# Fitting a helical minibinder to the strands and tail of ThiS

A phenylalanine just ahead of a glycine-rich tail was the landmark of this site on ThiS, a sulfur carrier protein from Paenibacillus. The binder was an 84-residue, three-helix miniprotein. All structures and outcomes here came from a computational model, so they are plausible predictions that no experiment has checked.

Target sequence: MQQLTINGKFMDIPEEVHTVQHLLEWLQMSNRIVIVEHNEQIVMKTEHVDKRIQHGDKIEIVHFVGGG

Starting binder: SIRAIKAELERYLDAGDFEGVYRALEELAAELEEERRSLRQEREESPEEEEEEREIEEEIENAEYYRKKYQRIIERRAARRRRQ

Co-folded model of the target and the binder:
Amino acid sequence: MQQLTINGKFMDIPEEVHTVQHLLEWLQMSNRIVIVEHNEQIVMKTEHVDKRIQHGDKIEIVHFVGGG
Amino acid sequence: SIRAIKAELERYLDAGDFEGVYRALEELAAELEEERRSLRQEREESPEEEEEEREIEEEIENAEYYRKKYQRIIERRAARRRRQ
């Protein structure tokens, strides 16, 4: 397990989660309208599959509820 | 409407269109402010209504926060083009 800070809370994440896209899938948020910050930098959706994460990273995930 | 604005936001996010995301977030914040105002006028306070208002306020805060973040991205990209 690796530990991230997600939305201000510590979470233990499987080590096979390597990218922002993998993280969103593991959290069951891959089909939602989201904005993601990785260590205070915005990660655009086109970057989700390539943005690597590692132990100690700070992630913010904000989704916009009620989008069609 | 808020639903239509969120659909636009999703399209701009998918396309990597920073200016579009900025505009959609601006519109979203404005429409959510209007919804919050309407909620206050028409509802008695109850635990359910307080939670709904808090959720709207949180969404407004997120839209404004990210609108400003995207604005900085747009400005940084413009500055890089001037150096070329």

Target Phe64 lay against binder Leu9, Leu25 and Leu28, while helix 3 crossed the target strands bearing Ile35, Glu37 and Val62. Every substitution was made in the binder, and each mutant was compared with the template, meaning the best design up to that point.

## Helix 1 at target Ile33 and Ile35

The mutant combining p.Leu13Glu and p.Glu59Leu was predicted to bind far worse than the starting template. Binder Leu13 had rested on target Ile35, and binder Glu59 had grazed target Phe64 and Val65. No reliable pose emerged, although a carboxylate against isoleucine was one plausible cost.

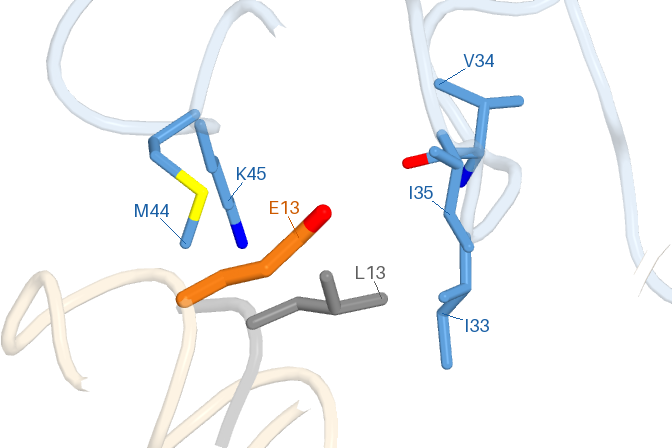
Binder p.Leu13Glu, with the old side chain in gray, the new one in orange, and target residues including Ile35 and Lys45 in blue. Only one of the repeated predictions is pictured each time, with dashes for its possible hydrogen bonds; the discussion ignores those that don't recur across predictions.

Pairing p.Glu10Asp with p.Lys69Arg made no appreciable difference in silico, so the template stayed. Binder Asp10 still touched target Ile33. On helix 3, arginine preserved the lysine's salt bridge to target Glu37, its hydrogen bond to the Glu40 backbone and its contact with Ile42.

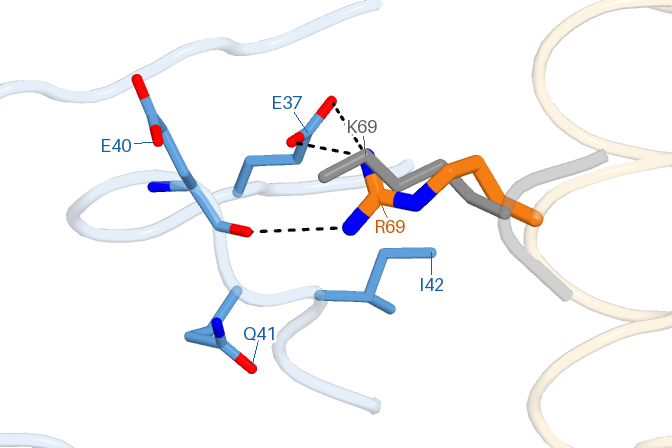
Binder p.Lys69Arg beside target Glu37, Glu40 and Ile42.

With p.Glu10Val and p.Arg76Leu, the mutant underperformed in silico. Binder Glu10 had leaned on target Ile33, whereas binder Arg76 had no consistent partner. Valine might seem a natural match for isoleucine, but the complex could not be placed with confidence, leaving the loss unexplained.

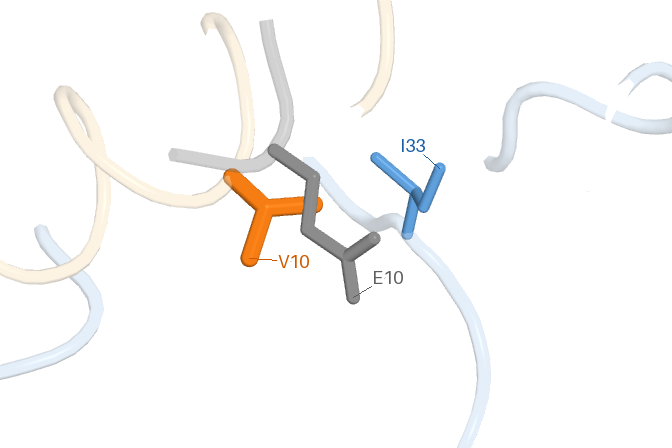
Binder p.Glu10Val next to target Ile33.

## The tail and the neighboring strands

Together, p.Glu58His and p.Glu59Asp were computed to be favorable, and this mutant became the template. Where binder Glu59 had only skimmed the tail, Asp59 sat against target Phe64 and hydrogen bonded to the backbone of Val65 and Gly66. The shorter side chain probably held its carboxylate at a better distance from those amides. Binder Lys6 also gained backbone hydrogen bonds along the tail. Binder His58 made no lasting contact, though neither substitution was tested alone.

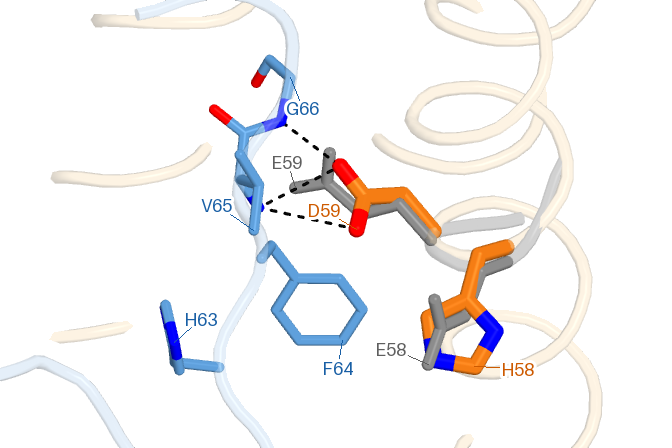
Binder p.Glu59Asp and p.Glu58His along target His63 to Gly66.

The mutant carrying p.Glu8Ala and p.Tyr66Met was predicted to bind worse and was dropped. Binder position 8 had no steady partner in either form. Binder Tyr66, on helix 3, had covered target Ile35, Glu37, Ile42 and Val62 and hydrogen bonded to Glu37. Methionine retained only Ile35 and Val62, suggesting that a flexible nonpolar chain could not replace the broad ring and its hydroxyl.

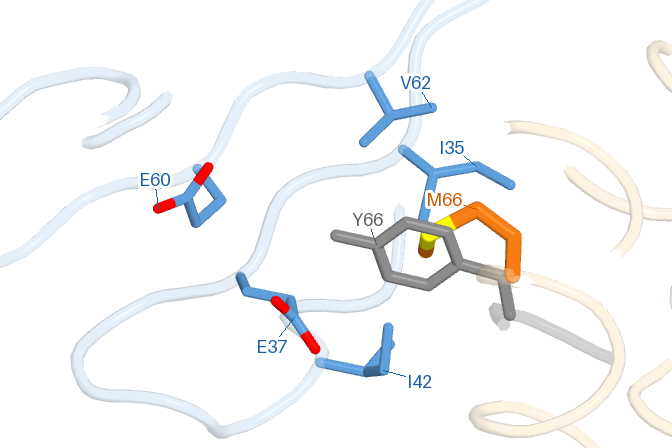
Binder p.Tyr66Met among target Ile35, Glu37, Ile42 and Val62.

Introducing p.Lys6Tyr and p.Ala15Leu into helix 1 gave a mutant that greatly outperformed the template in silico and replaced it. Binder Lys6 had hydrogen bonded to the tail backbone, whereas Tyr6 lay across target Ile33, Phe64, Gly66 and Gly67. Glycine leaves its backbone accessible, which may have suited a flat ring. Binder Leu15 only brushed target Thr46, while binder His58 now reached target Val65 and hydrogen bonded to the His63 backbone. The gain belonged to the pair, with tyrosine making the more visible change.

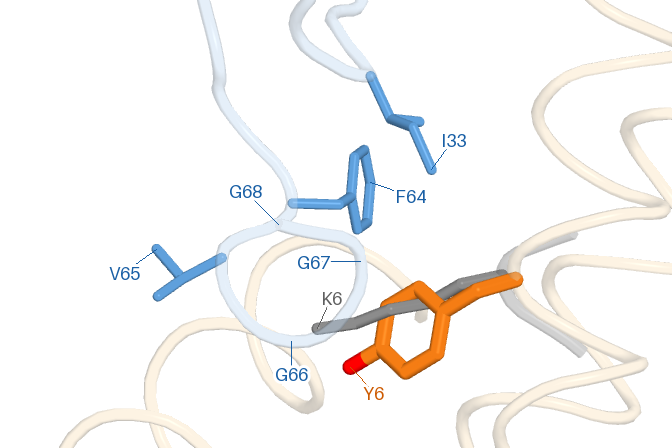
Binder p.Lys6Tyr with target Ile33 and the tail from Phe64 to Gly68.

## The hydrophobic face and target Glu37

Predicted binding was essentially unchanged by p.Leu13Gln with p.Ile73Gln, and neither was kept. Binder Gln13 traded the leucine's contact with target Ile35 for one with Lys45 and a hydrogen bond to the Val34 backbone. Binder position 73 let go of target Ile42. The new interactions may have offset the lost nonpolar contact.

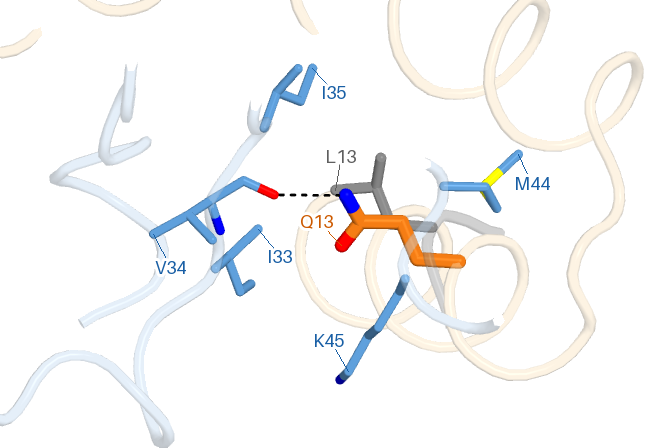
Binder p.Leu13Gln near target Val34, Ile35 and Lys45.

The p.Leu9Phe and p.Glu55Arg mutant came out level with the template in silico and was set aside. Binder Phe9 added target Ile35 to the existing Ile33 and Phe64 contacts, but binder Leu13 lost that same Ile35, so packing seemed merely redistributed. Binder position 55 touched target Val65 with either charge.

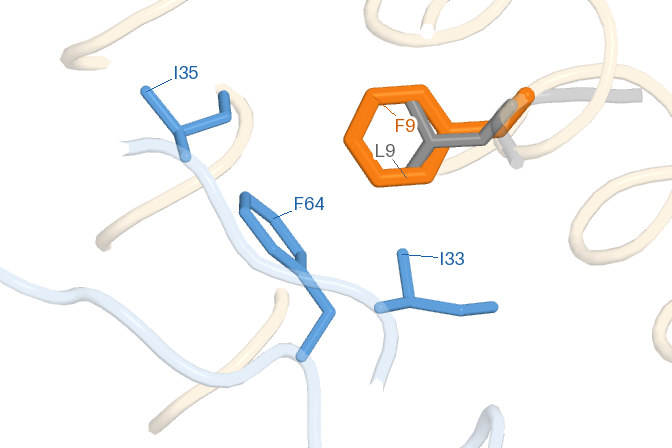
Binder p.Leu9Phe facing target Ile33, Ile35 and Phe64.

Combining p.Glu10Ala with p.Tyr66Met was computed to be strongly unfavorable. Binder Ala10 still met target Ile33, and binder Met66 reached target Ile35, Ile42 and Val62. The tyrosine's contact and hydrogen bond with target Glu37 disappeared, however, and binder Lys69 slipped off target Ile42. The contacts did not explain why this loss exceeded that of the earlier methionine mutant.

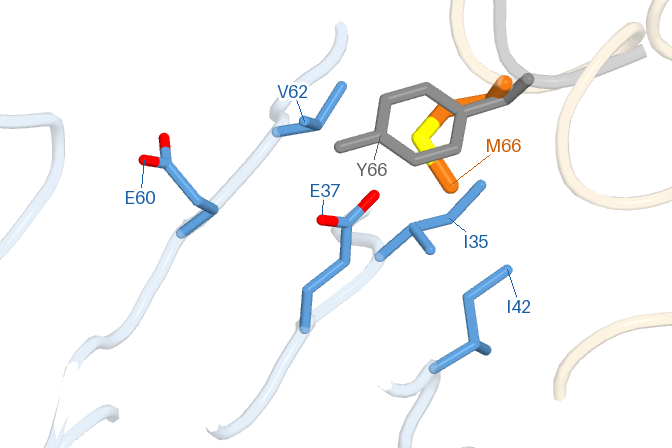
Binder p.Tyr66Met opposite target Ile35, Glu37, Ile42 and Val62.

A mutant bearing p.Leu13Lys and p.Tyr66Arg was predicted to bind much worse. Both original side chains had covered target Ile35, and both replacements were charged. Burying charge on that nonpolar patch was a likely penalty, but there was no dependable pose to inspect.

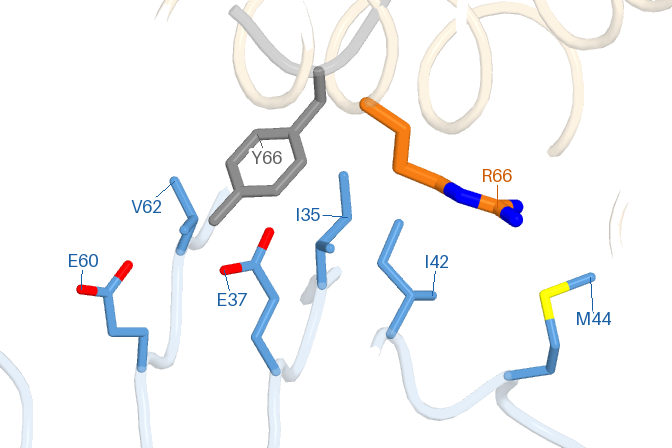
Binder p.Tyr66Arg with target Ile35, Glu37, Glu60 and Val62.

The substitutions p.Leu25Tyr and p.Asp59Leu together underperformed badly in silico. In the template, binder Leu25 on helix 2 and Asp59 on helix 3 both touched target Phe64. The mutant's placement was uncertain, but a leucine side chain could not have supplied the aspartate's hydrogen bonds, and tyrosine may have crowded the target ring.

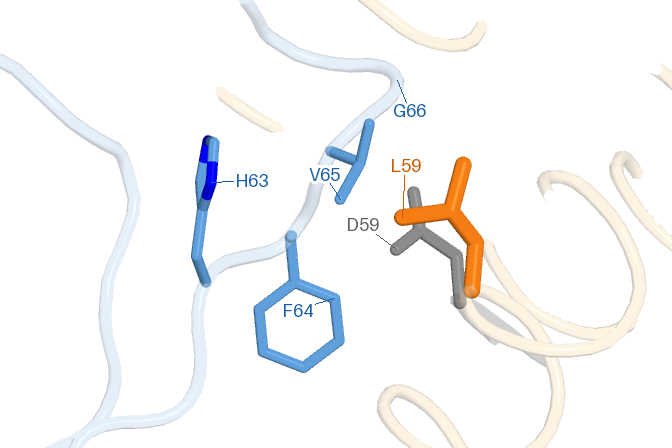
Binder p.Asp59Leu, laid onto the template's pose, beside target His63 to Gly66.

For p.Tyr12Trp with p.Tyr66Lys, the computed effect was highly unfavorable. Binder position 12 lost its faint contact with target Met44. Binder Lys66 kept target Ile35 and Val62 and formed salt bridges with Glu37 and Glu60, but gave up Ile42. Binder Phe18 and Tyr70 also left target Met44. Complementary charges apparently could not make up for the disturbed aromatic packing.

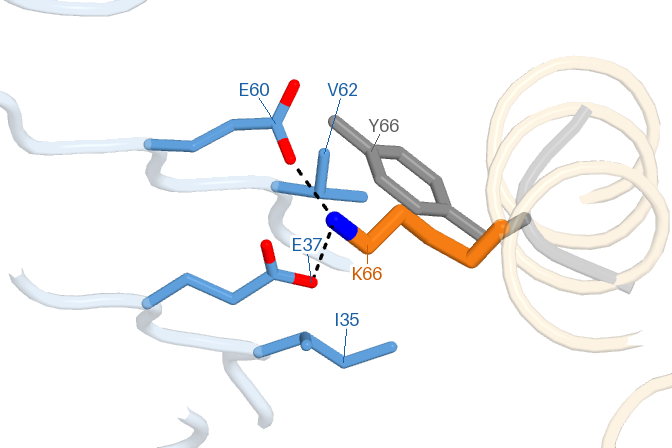
Binder p.Tyr66Lys, with the old binder laid onto the new pose, near target Ile35, Glu37, Glu60 and Val62.

The triple mutant p.Arg11His, p.Tyr66Met and p.Tyr70Phe underperformed the template in silico. Binder position 11 stayed out of the interface, and binder Phe70 kept target Ile42 and Met44 while adding Ile35. Binder Met66 held only target Ile35 and Val62. Methionine had now accompanied a loss with three different sets of partners, which pointed to the missing tyrosine as the shared cause.

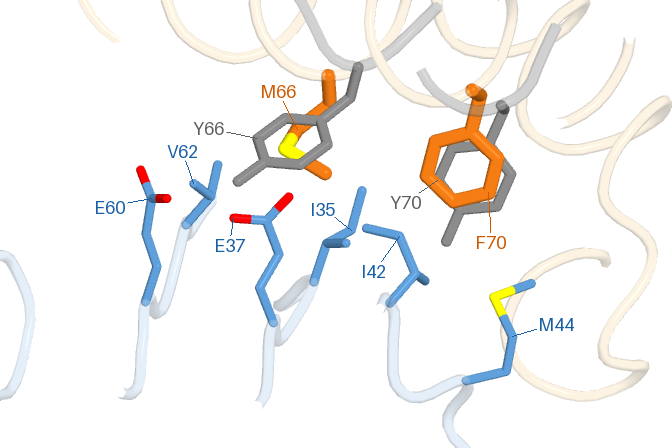
Binder p.Tyr66Met and p.Tyr70Phe over target Ile35, Glu37, Ile42, Met44 and Val62.

## Around target Phe64 and Val65

With p.Tyr6Glu, p.Tyr12Leu and p.Asp59Glu, the binder was predicted to bind far worse. Its Glu6 touched target Val65 and hydrogen bonded to the Gly66 backbone, but no longer covered Ile33 or Phe64. Binder Glu59 lost the aspartate's hydrogen bonds to the tail, again suggesting that length mattered as well as charge. Binder His58 also disengaged, and Leu12 found no stable partner.

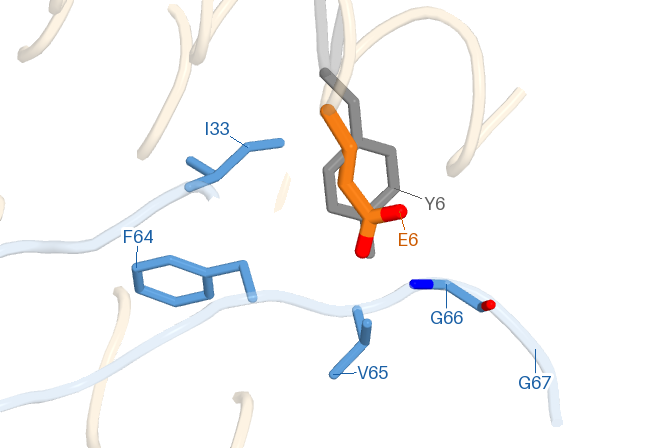
Binder p.Tyr6Glu alongside target Ile33 and Phe64 to Gly67.

The pair p.Glu55Ala and p.Tyr65Arg was computed to be roughly neutral and was not carried forward. Even alanine at binder position 55 maintained contact with target Val65. Binder Arg65 turned a glancing contact with target Glu37 into a salt bridge, perhaps adding little because binder Tyr66 and Lys69 already engaged that carboxylate.

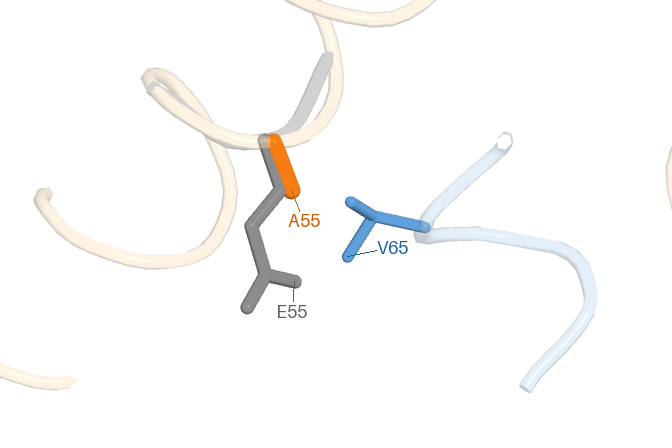
Binder p.Glu55Ala beside target Val65.

When p.Leu9Phe was joined by p.Leu25Tyr, the mutant underperformed severely in silico. Both leucines had nestled against target Phe64, and no trustworthy pose remained. Binder Phe9 had been tolerated earlier, whereas both mutants with Tyr25 fared poorly. That implicated the tyrosine, although two larger rings may also have crowded each other.

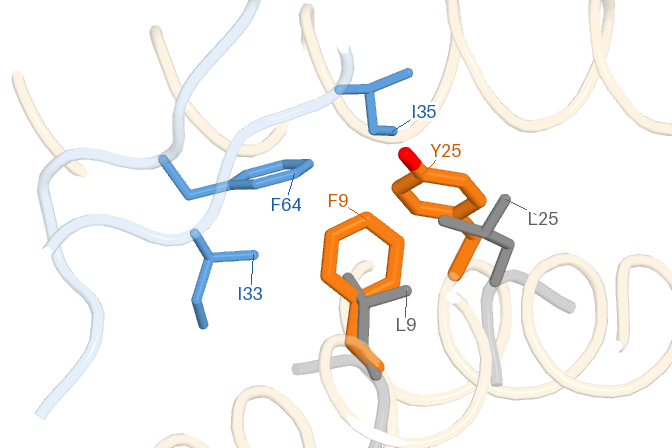
Binder p.Leu9Phe and p.Leu25Tyr around target Ile33, Ile35 and Phe64.

## From target Met44 across to the tail

A mutant with p.Glu10Ser, p.Phe18Tyr and p.Tyr70Phe was predicted to bind better and became the template. Each position kept its partners: binder Ser10 met target Ile33, binder Tyr18 met target Met44, and binder Phe70 met target Ile42 and Met44. Nearby, binder Leu13 gained target Met44 and a backbone-to-backbone hydrogen bond with target Lys45, which lost its salt bridge to binder Asp14. Helix 1 may have settled differently, but no single substitution could be credited.

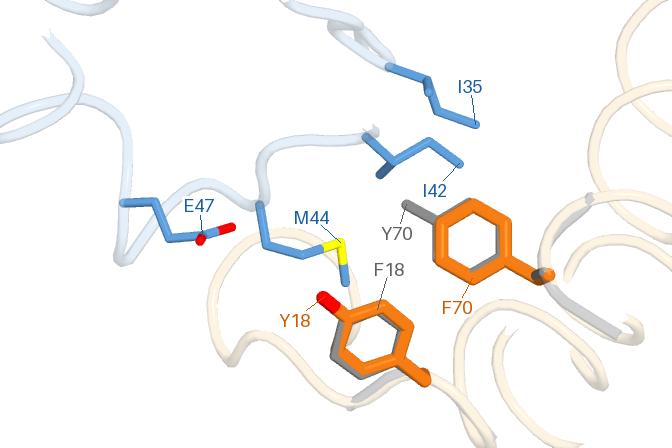
Binder p.Tyr70Phe and p.Phe18Tyr near target Ile35, Ile42, Met44 and Glu47.

Adding p.Ser10Gly and p.Lys69Arg left predicted binding about where it was, and the template stood. Glycine nearly lost contact with target Ile33. Arginine kept the salt bridge to target Glu37 and the contact with Ile42, and added a hydrogen bond to the Glu40 backbone. As before, either basic residue seemed to serve.

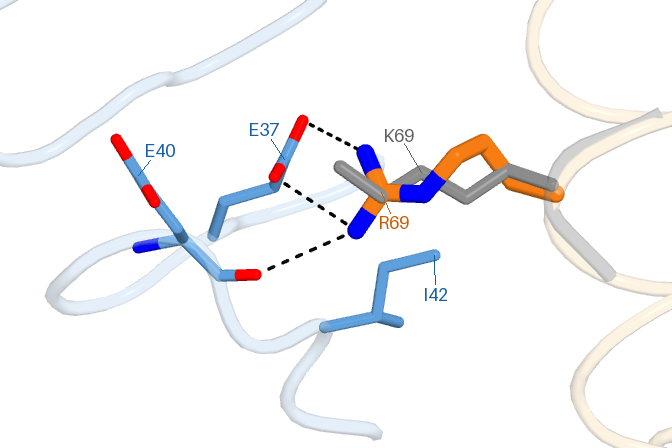
Binder p.Lys69Arg facing target Glu37, Glu40 and Ile42.

The combination of p.Tyr6Arg and p.Ala63Gly was computed to be very unfavorable. Binder Arg6 hydrogen bonded to the backbone of target Phe64 and Gly66, much as lysine once had, but the ring's broad packing was gone. Binder position 63 only grazed target Phe64 in either form, though glycine could also have loosened helix 3.

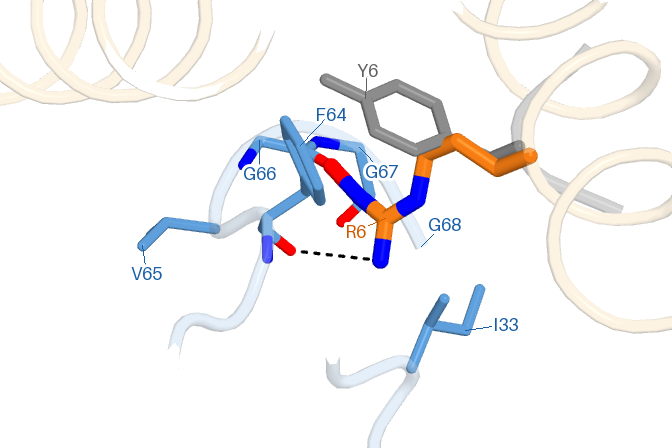
Binder p.Tyr6Arg with target Ile33 and Phe64 to Gly68.

## The whole interface

The best design was the template carrying p.Lys6Tyr, p.Glu10Ser, p.Ala15Leu, p.Phe18Tyr, p.Glu58His, p.Glu59Asp and p.Tyr70Phe. It was predicted to bind far better than the starting binder, with a confidently modelled interface.

Final binder: SIRAIYAELSRYLDLGDYEGVYRALEELAAELEEERRSLRQEREESPEEEEEEREIEHDIENAEYYRKKFQRIIERRAARRRRQ

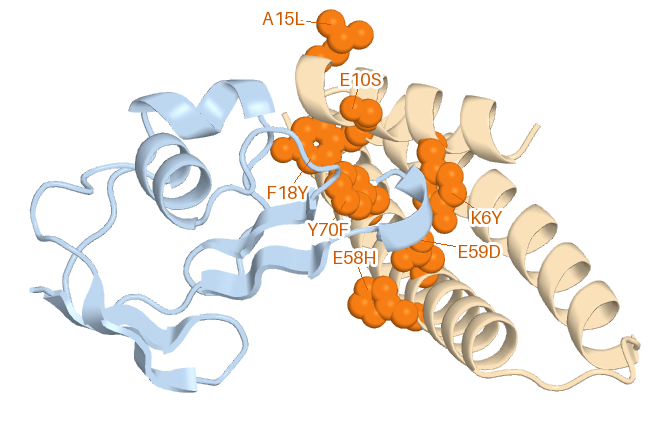
The final complex, with the target in pale blue, the binder in pale orange and side chains that differ from the start as orange spheres.

At the target's tail, the predictions favored an aromatic ring at binder position 6 and a short carboxylate, Asp59, to accept backbone hydrogen bonds, with binder leucines 9, 25 and 28 surrounding target Phe64. On the strands, they favored binder Tyr66, which combined nonpolar coverage with a hydrogen bond to target Glu37, supported by lysine or arginine at binder position 69. Binder Leu13 and aromatic rings at 18 and 70 covered target Met44, while binder position 55 accepted quite different side chains.

The predictions disfavored charge at binder positions 6, 13 and 66, methionine at 66, tyrosine at 25, and leucine or the longer glutamate at 59, although each of these lessons came from combined substitutions. Extra salt bridges brought no evident benefit. Overall, the modelled target preferred well-fitted nonpolar and aromatic packing, with polar groups placed to meet its Glu37 and the exposed backbone of its tail.